# Substitutions in a minibinder against an Spx/MgsR family regulator

The surface this binder covers is a patchwork of helices and loops, with several lysines and arginines set among polar and hydrophobic side chains. It belongs to an Spx/MgsR family RNA polymerase-binding regulatory protein from a Gammaproteobacteria bacterium. All structures and outcomes described here are computed, not measured.

Target sequence: MTKIYGIRSCDTCRKALAWLASHHIKYEFIDLRADGIDEGLVRRWQKVAGWETLLNKRSITWRKIPPFDREDLNADKACELILSFPTVMKRPVLDNGKQVILGFNGLSYDKLQLK

Starting binder, 91 residues: SKEERIKILMEIEDEVNSLQDQLHEIGDYFEKGEFTKEEVISLVKEVMEDLKKMEKKYAPYEKMKEARQILEEGKKKLEKHAKEIIKKALQ

Co-folded model of the target and the binder:
């Protein structure tokens, strides 16, 4: 079952959902803020994509984090930041158990394999 | 090449989406009382300056119909959203 994590009002997330619908891919949408994400899920995504690529350093949320708390990062500190401030993570995140895809544009989901 | 054209279109889309997400966050933080109106105005100005930089960066591609469309649509949405945020902050 394809799961997509994000914020439904986000333009990028809406475009990703429209792409999935137009390609007849069933999905479950999970709101990053309301349903939360847990450490196991974040660590899975870090392992697949790398903890550095998971962070959205262009976000206003990142900018709000005190410099001390976002210096000398590693996988553990990045995980703590994401769990404390979910919007510091890139969105949406597509996870179908085999692939983890961060963000969305017109090419992002091309690598999903069709059955 | 077709691959280069598609890559440029996706880069432009990514930039527009990033700026729109930043405006959304600024608005959210203001509504939560976490930003002063002065901070909101300053941050919105930074986003709109980044939009101008993006327009200059992709100006060579304005003959590409799709690129021009993404840029124009993105600019209109960003300007409208920025005005709405500023209006709320000044109230």
């Amino acid at each position: 079952m394809t799961k997509i994590y994000g914020i439904r009002s986000c333009d990028t997330c809406r475009k990703a959902l429209a792409w999935l619908a137009s390609h007849h891919i069933k999905y479950e949408f999970i709101d990053l803020r309301a349903d939360g994400i847990d450490e196991g899920l974040v660590r899975r995504w870090q392992k697949v994509a790398g903890w550095e690529t998971l962070l959205n350093k262009r976000s206003i949320t990142w900018r709000k984090i005190p410099p001390f708390d976002r210096e000398d990062l590693n996988a553990d500190k990045a995980c703590e930041l994401i769990l404390s401030f979910p919007t510091v993570m890139k969105r949406p995140v597509l996870d179908n158990g085999k692939q983890v895809i961060l963000g969305f544009n017109g090419l992002s989901y091309d690598k999903l394999q069709l059955k | 090449s077709k691959e280069e054209r598609i890559k440029i279109l996706m880069e432009i889309e990514d930039e527009v989406n990033s700026l729109q997400d930043q405006l959304h966050e600024i608005g959210d933080y203001f509504e939560k009382g976490e930003f002063t109106k002065e901070e909101v105005i300053s941050l919105v100005k930074e986003v709109m300056e980044d939009l101008k930089k993006m327009e200059k960066k992709y100006a060579p591609y304005e003959k590409m119909k799709e690129a021009r469309q993404i840029l124009e649509e993105g600019k209109k949405k960003l300007e409208k959203h920025a005005k709405e945020i500023i209006k709320k902050a000044l109230q």

The binder's first helix supplies most of the starting interface, running from target N105 and L107, past K15, to I60, T61 and R33. The following loop meets target K64, and the second helix reaches target R63. Each step modifies the running best, initially the starting design, and is compared with it.

## Step 1: Y to L at position 29

With Y to L at position 29, in the first helix, the design ranks much lower. Binder Y29 lies against target I60, T61 and K64 and hydrogen-bonds to T61, whereas leucine only grazes I60 and T61. Hydrophobic character alone seems insufficient without the ring's reach and broad face.

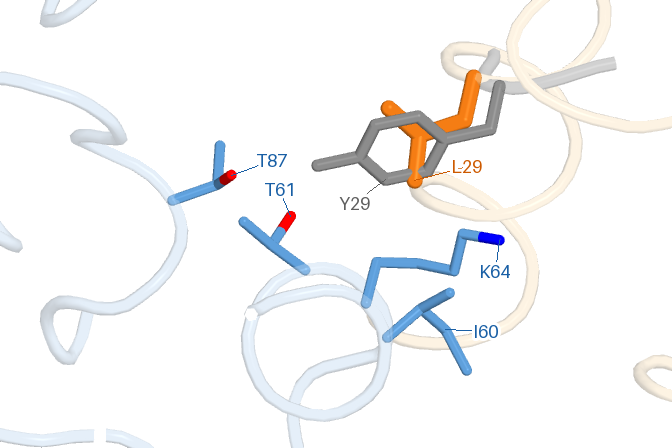
Y to L at position 29, with the old side chain in gray, the new one in orange and target I60, T61, K64 and T87 in blue. Here and below, any dashes link polar atoms that lie close in one sampled model; some don't hold up in repeat predictions, and the text doesn't count them.

## Step 2: Y to E at position 29

The variant with Y to E at position 29 is predicted to bind much worse. Glutamate forms a salt bridge with target K64, but the ring's contacts disappear and binder E34 loses its own bridge to that lysine. The design apparently gives up packing merely to exchange one ion pair for another.

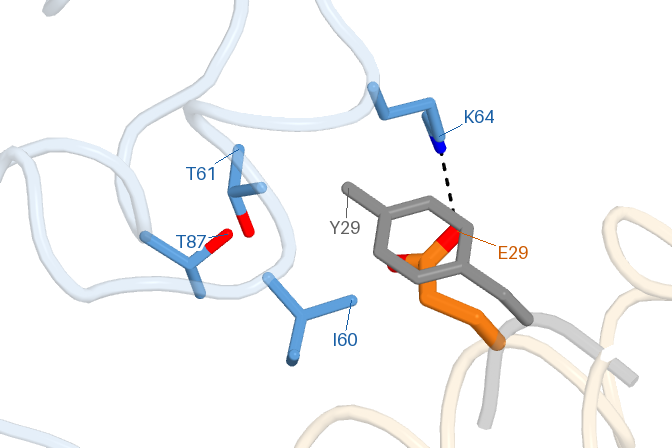
Y to E at position 29, beside target I60, T61, K64 and T87.

## Step 3: F to E at position 35

Substituting F to E at position 35, in the loop after the first helix, lowers the ranking. Phenylalanine rests on target I60 and K64, while glutamate offers only a salt bridge to K64. An exposed charge pair probably repays little of the lost nonpolar contact.

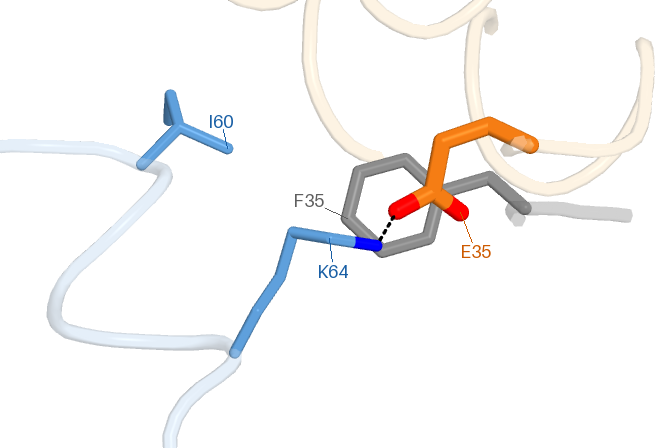
F to E at position 35, near target I60 and K64.

## Step 4: N to Q at position 17

N to Q at position 17, midway along the first helix, ranks far lower. The longer amide keeps the hydrogen bond to target K15 and adds packing and a hydrogen bond with target T12. However, binder D14 loses its hydrogen bond to target N105, and binder E15 its salt bridge to target R58. Accommodating the extra methylene may shift the helix.

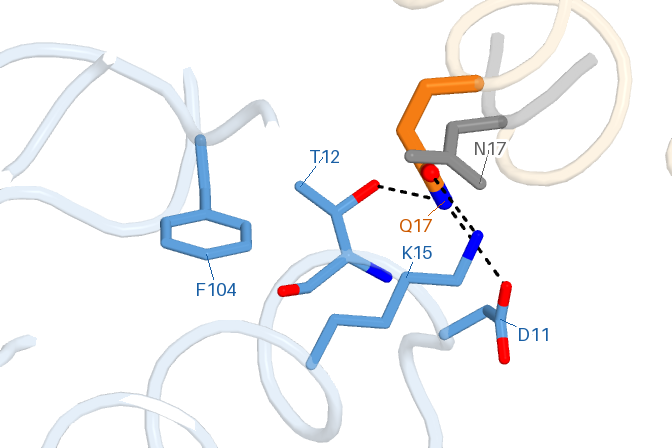
N to Q at position 17, among target D11, T12, K15 and F104.

## Step 5: E to Q at position 46

The ranking is essentially unchanged by E to Q at position 46, in the second helix. A salt bridge with target R63 becomes a glancing contact, suggesting that this pair contributes little. The starting design remains the running best.

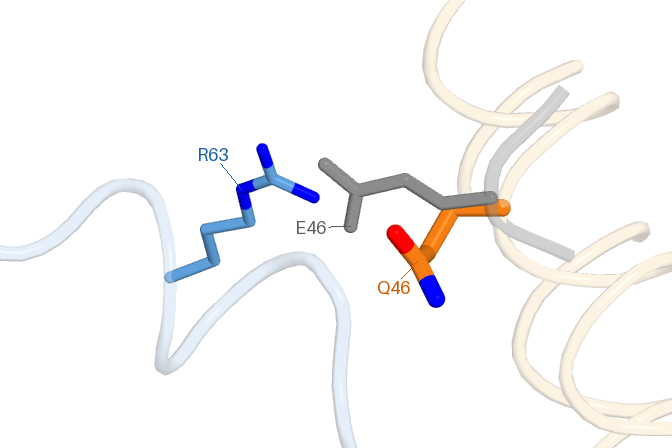
E to Q at position 46, next to target R63.

## Step 6: H to R at position 81

With H to R at position 81, in the third helix, the design ranks higher and becomes the running best. Neither side chain has a consistent target contact, so direct interactions do not explain the gain. The effect may be indirect: binder N17 now meets target T12 and hydrogen-bonds to the target F104 backbone, while binder H24 bonds to target S9.

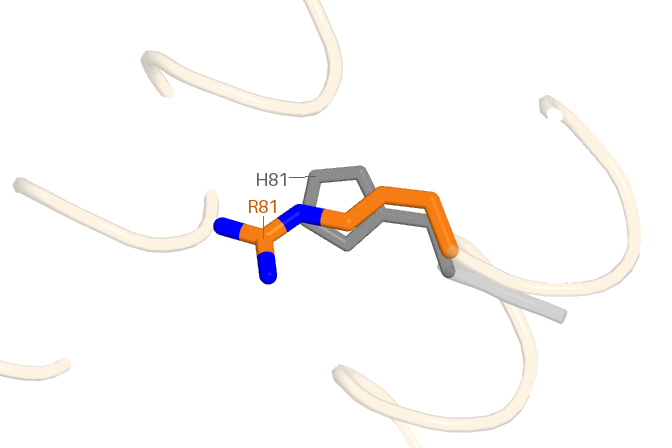
H to R at position 81, with no target residue close enough to be drawn.

## Step 7: D to R at position 28

Predicted binding is much worse after D to R at position 28, in the first helix. Aspartate forms a salt bridge with target R33, whereas arginine places a second positive charge beside it. Turning attraction into repulsion is the likely cost.

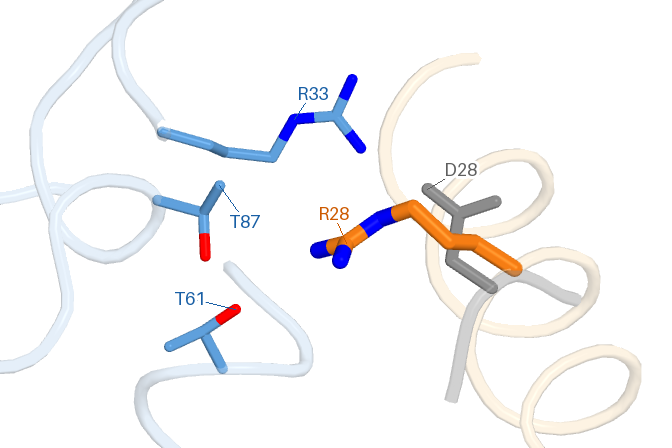
D to R at position 28, with target R33, T61 and T87.

## Step 8: L to Y at position 19 and D to A at position 28

Together, L to Y at position 19 and D to A at position 28 rank lower. Either residue at 19, in the first helix, only brushes target R58, and alanine removes the bridge to target R33. That loss plausibly outweighs new contacts elsewhere, although the two substitutions cannot be separated.

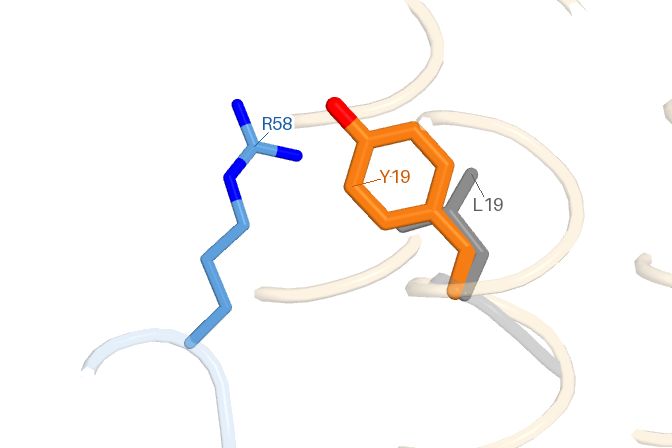
L to Y at position 19, beside target R58.

## Step 9: F to V at position 35

The design carrying F to V at position 35 is predicted to bind worse. Valine loses the ring's contact with target I60 and scarcely reaches target K64. Taken with the glutamate result, this suggests that the loop needs a large nonpolar side chain to span both residues.

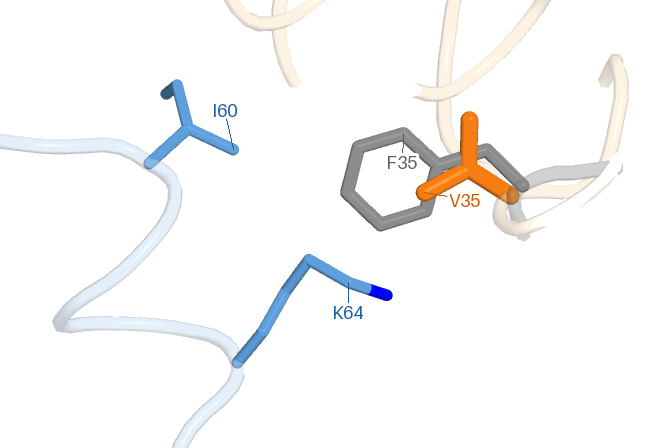
F to V at position 35, with target I60 and K64.

## Step 10: E to N at position 13 and D to Y at position 28

Combining E to N at position 13 with D to Y at position 28, both in the first helix, ranks much lower. In the running best, binder E13 lies against target N105 and hydrogen-bonds to the target G106 backbone. Asparagine retains only a faint contact with N105, and tyrosine skims target R33 without a salt bridge. Either loss could be responsible.

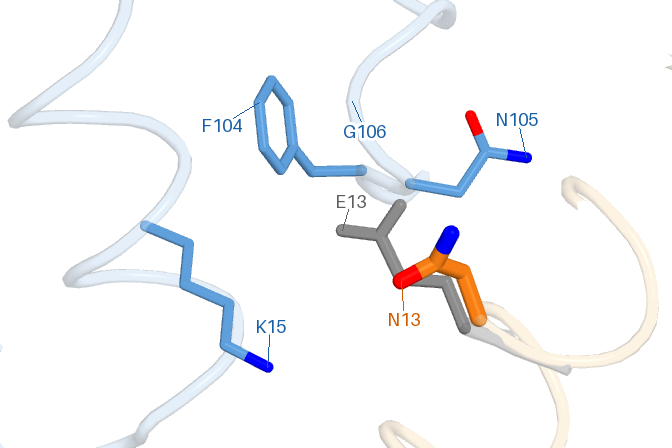
E to N at position 13, near target K15, F104, N105 and G106.

## Step 11: E to N at position 13

On its own, E to N at position 13 also ranks far lower, so it is sufficient for a large penalty. Asparagine still sits against target N105, but bonds to that residue's backbone instead of G106's. Glutamate's length or charge probably suits this site better.

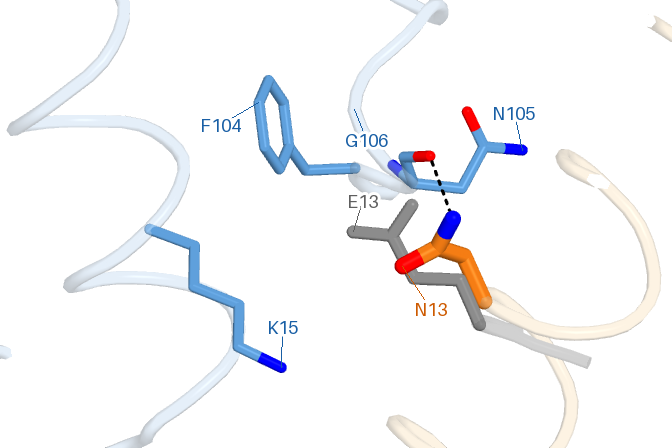
The single substitution E to N at position 13, with target K15, F104, N105 and G106.

## Step 12: Q to N at position 20 and L to Q at position 43

Q to N at position 20, paired with L to Q at position 43, is predicted to bind worse. In the first helix, the shorter amide at 20 largely withdraws from target D11. In the second, glutamine hydrogen-bonds to target R63, which leucine hardly reaches. Other contacts both appear and disappear, leaving no clear explanation.

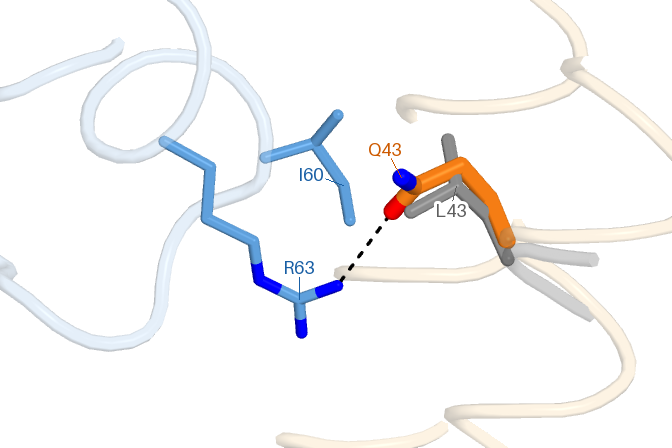
L to Q at position 43, beside target I60 and R63.

## Step 13: M to Y at position 10

The ranking falls with M to Y at position 10, early in the first helix. Methionine covers target N105, G106 and L107, while tyrosine misses G106. Farther along, binder D28 loses its bridge to target R33. The rigid ring may fit less readily than flexible methionine and displace the helix.

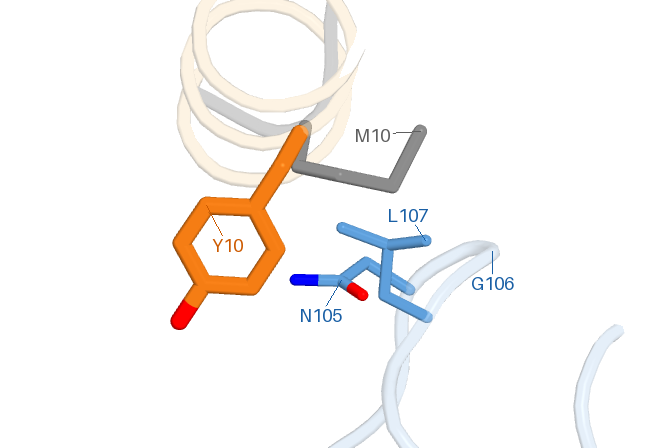
M to Y at position 10, alongside target N105, G106 and L107.

## Step 14: Q to T at position 20 and H to F at position 24

The design with Q to T at position 20 and H to F at position 24 ranks higher, and both first-helix substitutions join the running best. Threonine gives up most of the contact with target D11. Phenylalanine trades histidine's hydrogen bond to target S9 for packing against target I7 and C10, and binder D21 and E25 gain contacts with target R91. Covering the nonpolar pair is a plausible benefit, but neither substitution is tested alone.

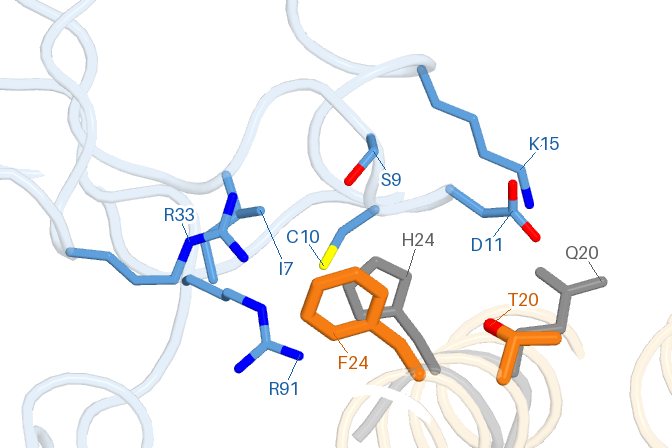
Q to T at position 20 and H to F at position 24, with target residues including I7, S9, C10, D11 and R91.

## Step 15: E to L at position 13 and D to N at position 21

E to L at position 13 plus D to N at position 21 gives much worse predicted binding. Leucine contacts target N105 and L107, but its side chain cannot hydrogen-bond to G106, and binder I6 and M10 lose packing nearby. Asparagine at 21, mid-helix, keeps the bond to target T12 but leaves target R91. Both substitutions remove a carboxylate, and either may contribute.

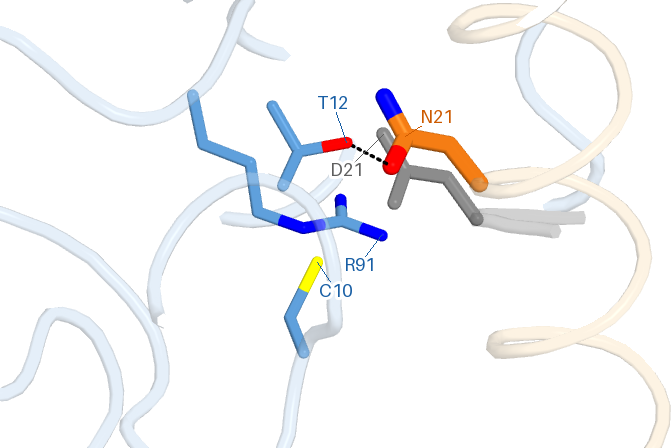
D to N at position 21, near target C10, T12 and R91.

## Step 16: F to V at position 24 and R to K at position 81

The design ranks far lower with F to V at position 24 and R to K at position 81. Valine loses target I7 and C10 and only grazes S9. Binder R81 has a salt bridge to target D11 in the current running best, which lysine does not maintain despite its matching charge. Shorter reach may matter at both sites, in unknown proportions.

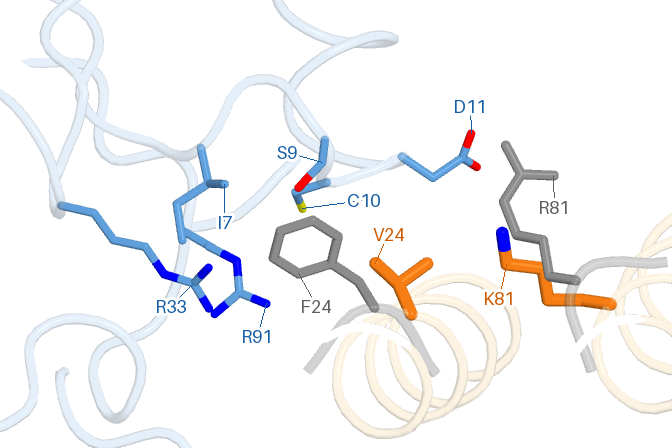
F to V at position 24 and R to K at position 81, with target residues including I7, S9, C10 and D11.

## Step 17: Y to F at position 29

Y to F at position 29 is predicted to bind better and is carried forward. Phenylalanine preserves the packing against target I60, T61 and K64 without the hydrogen bond to T61. Alongside the leucine and glutamate results, this points to the ring as the useful feature. The hydroxyl may cost more to remove from water than its bond returns, though contacts also shift elsewhere along the helix.

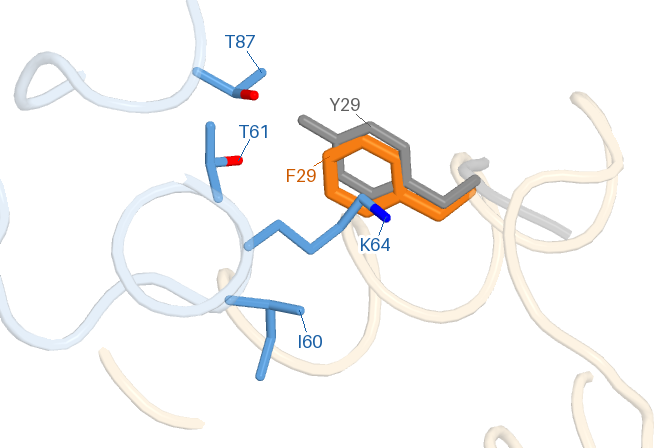
Y to F at position 29, beside target I60, T61, K64 and T87.

## The design with T20, F24, F29 and R81

The overall best combines Q to T at position 20, H to F at position 24, Y to F at position 29 and H to R at position 81. It ranks far higher than the start, and its interface is predicted with confidence.

Final sequence: SKEERIKILMEIEDEVNSLTDQLFEIGDFFEKGEFTKEEVISLVKEVMEDLKKMEKKYAPYEKMKEARQILEEGKKKLEKRAKEIIKKALQ

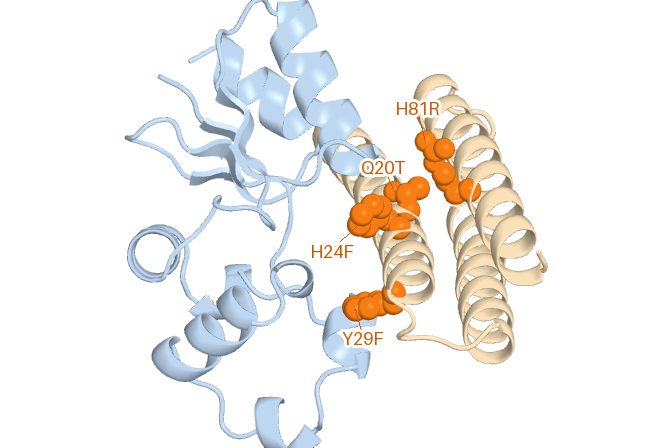
The final complex, with the target in pale blue, the binder in pale orange and the substituted side chains as orange spheres.

## What this target wants from a binder

The predictions favor a long helix and adjoining loop that present aromatic rings to two nonpolar patches. Binder F29 and F35 cover target I60 and K64, while binder F24, tested only in paired substitutions, covers target I7 and C10. Near target L107, methionine is preferred to tyrosine at binder position 10.

The favored polar contacts appear to depend on length as well as charge. Binder E13 reaches the target G106 backbone, binder N17 fits among target T12, K15 and F104, and binder R81 pairs with target D11. Acidic binder residues face target arginines, D28 at R33 and D21 and E25 at R91, although the charge on binder E46 appears dispensable.

The predictions argue against replacing the rings with smaller or charged side chains, putting asparagine at 13, lengthening the amide at 17, or placing a positive charge at 28. An added hydrogen bond or salt bridge seldom improves predicted binding here when it comes at the expense of established packing.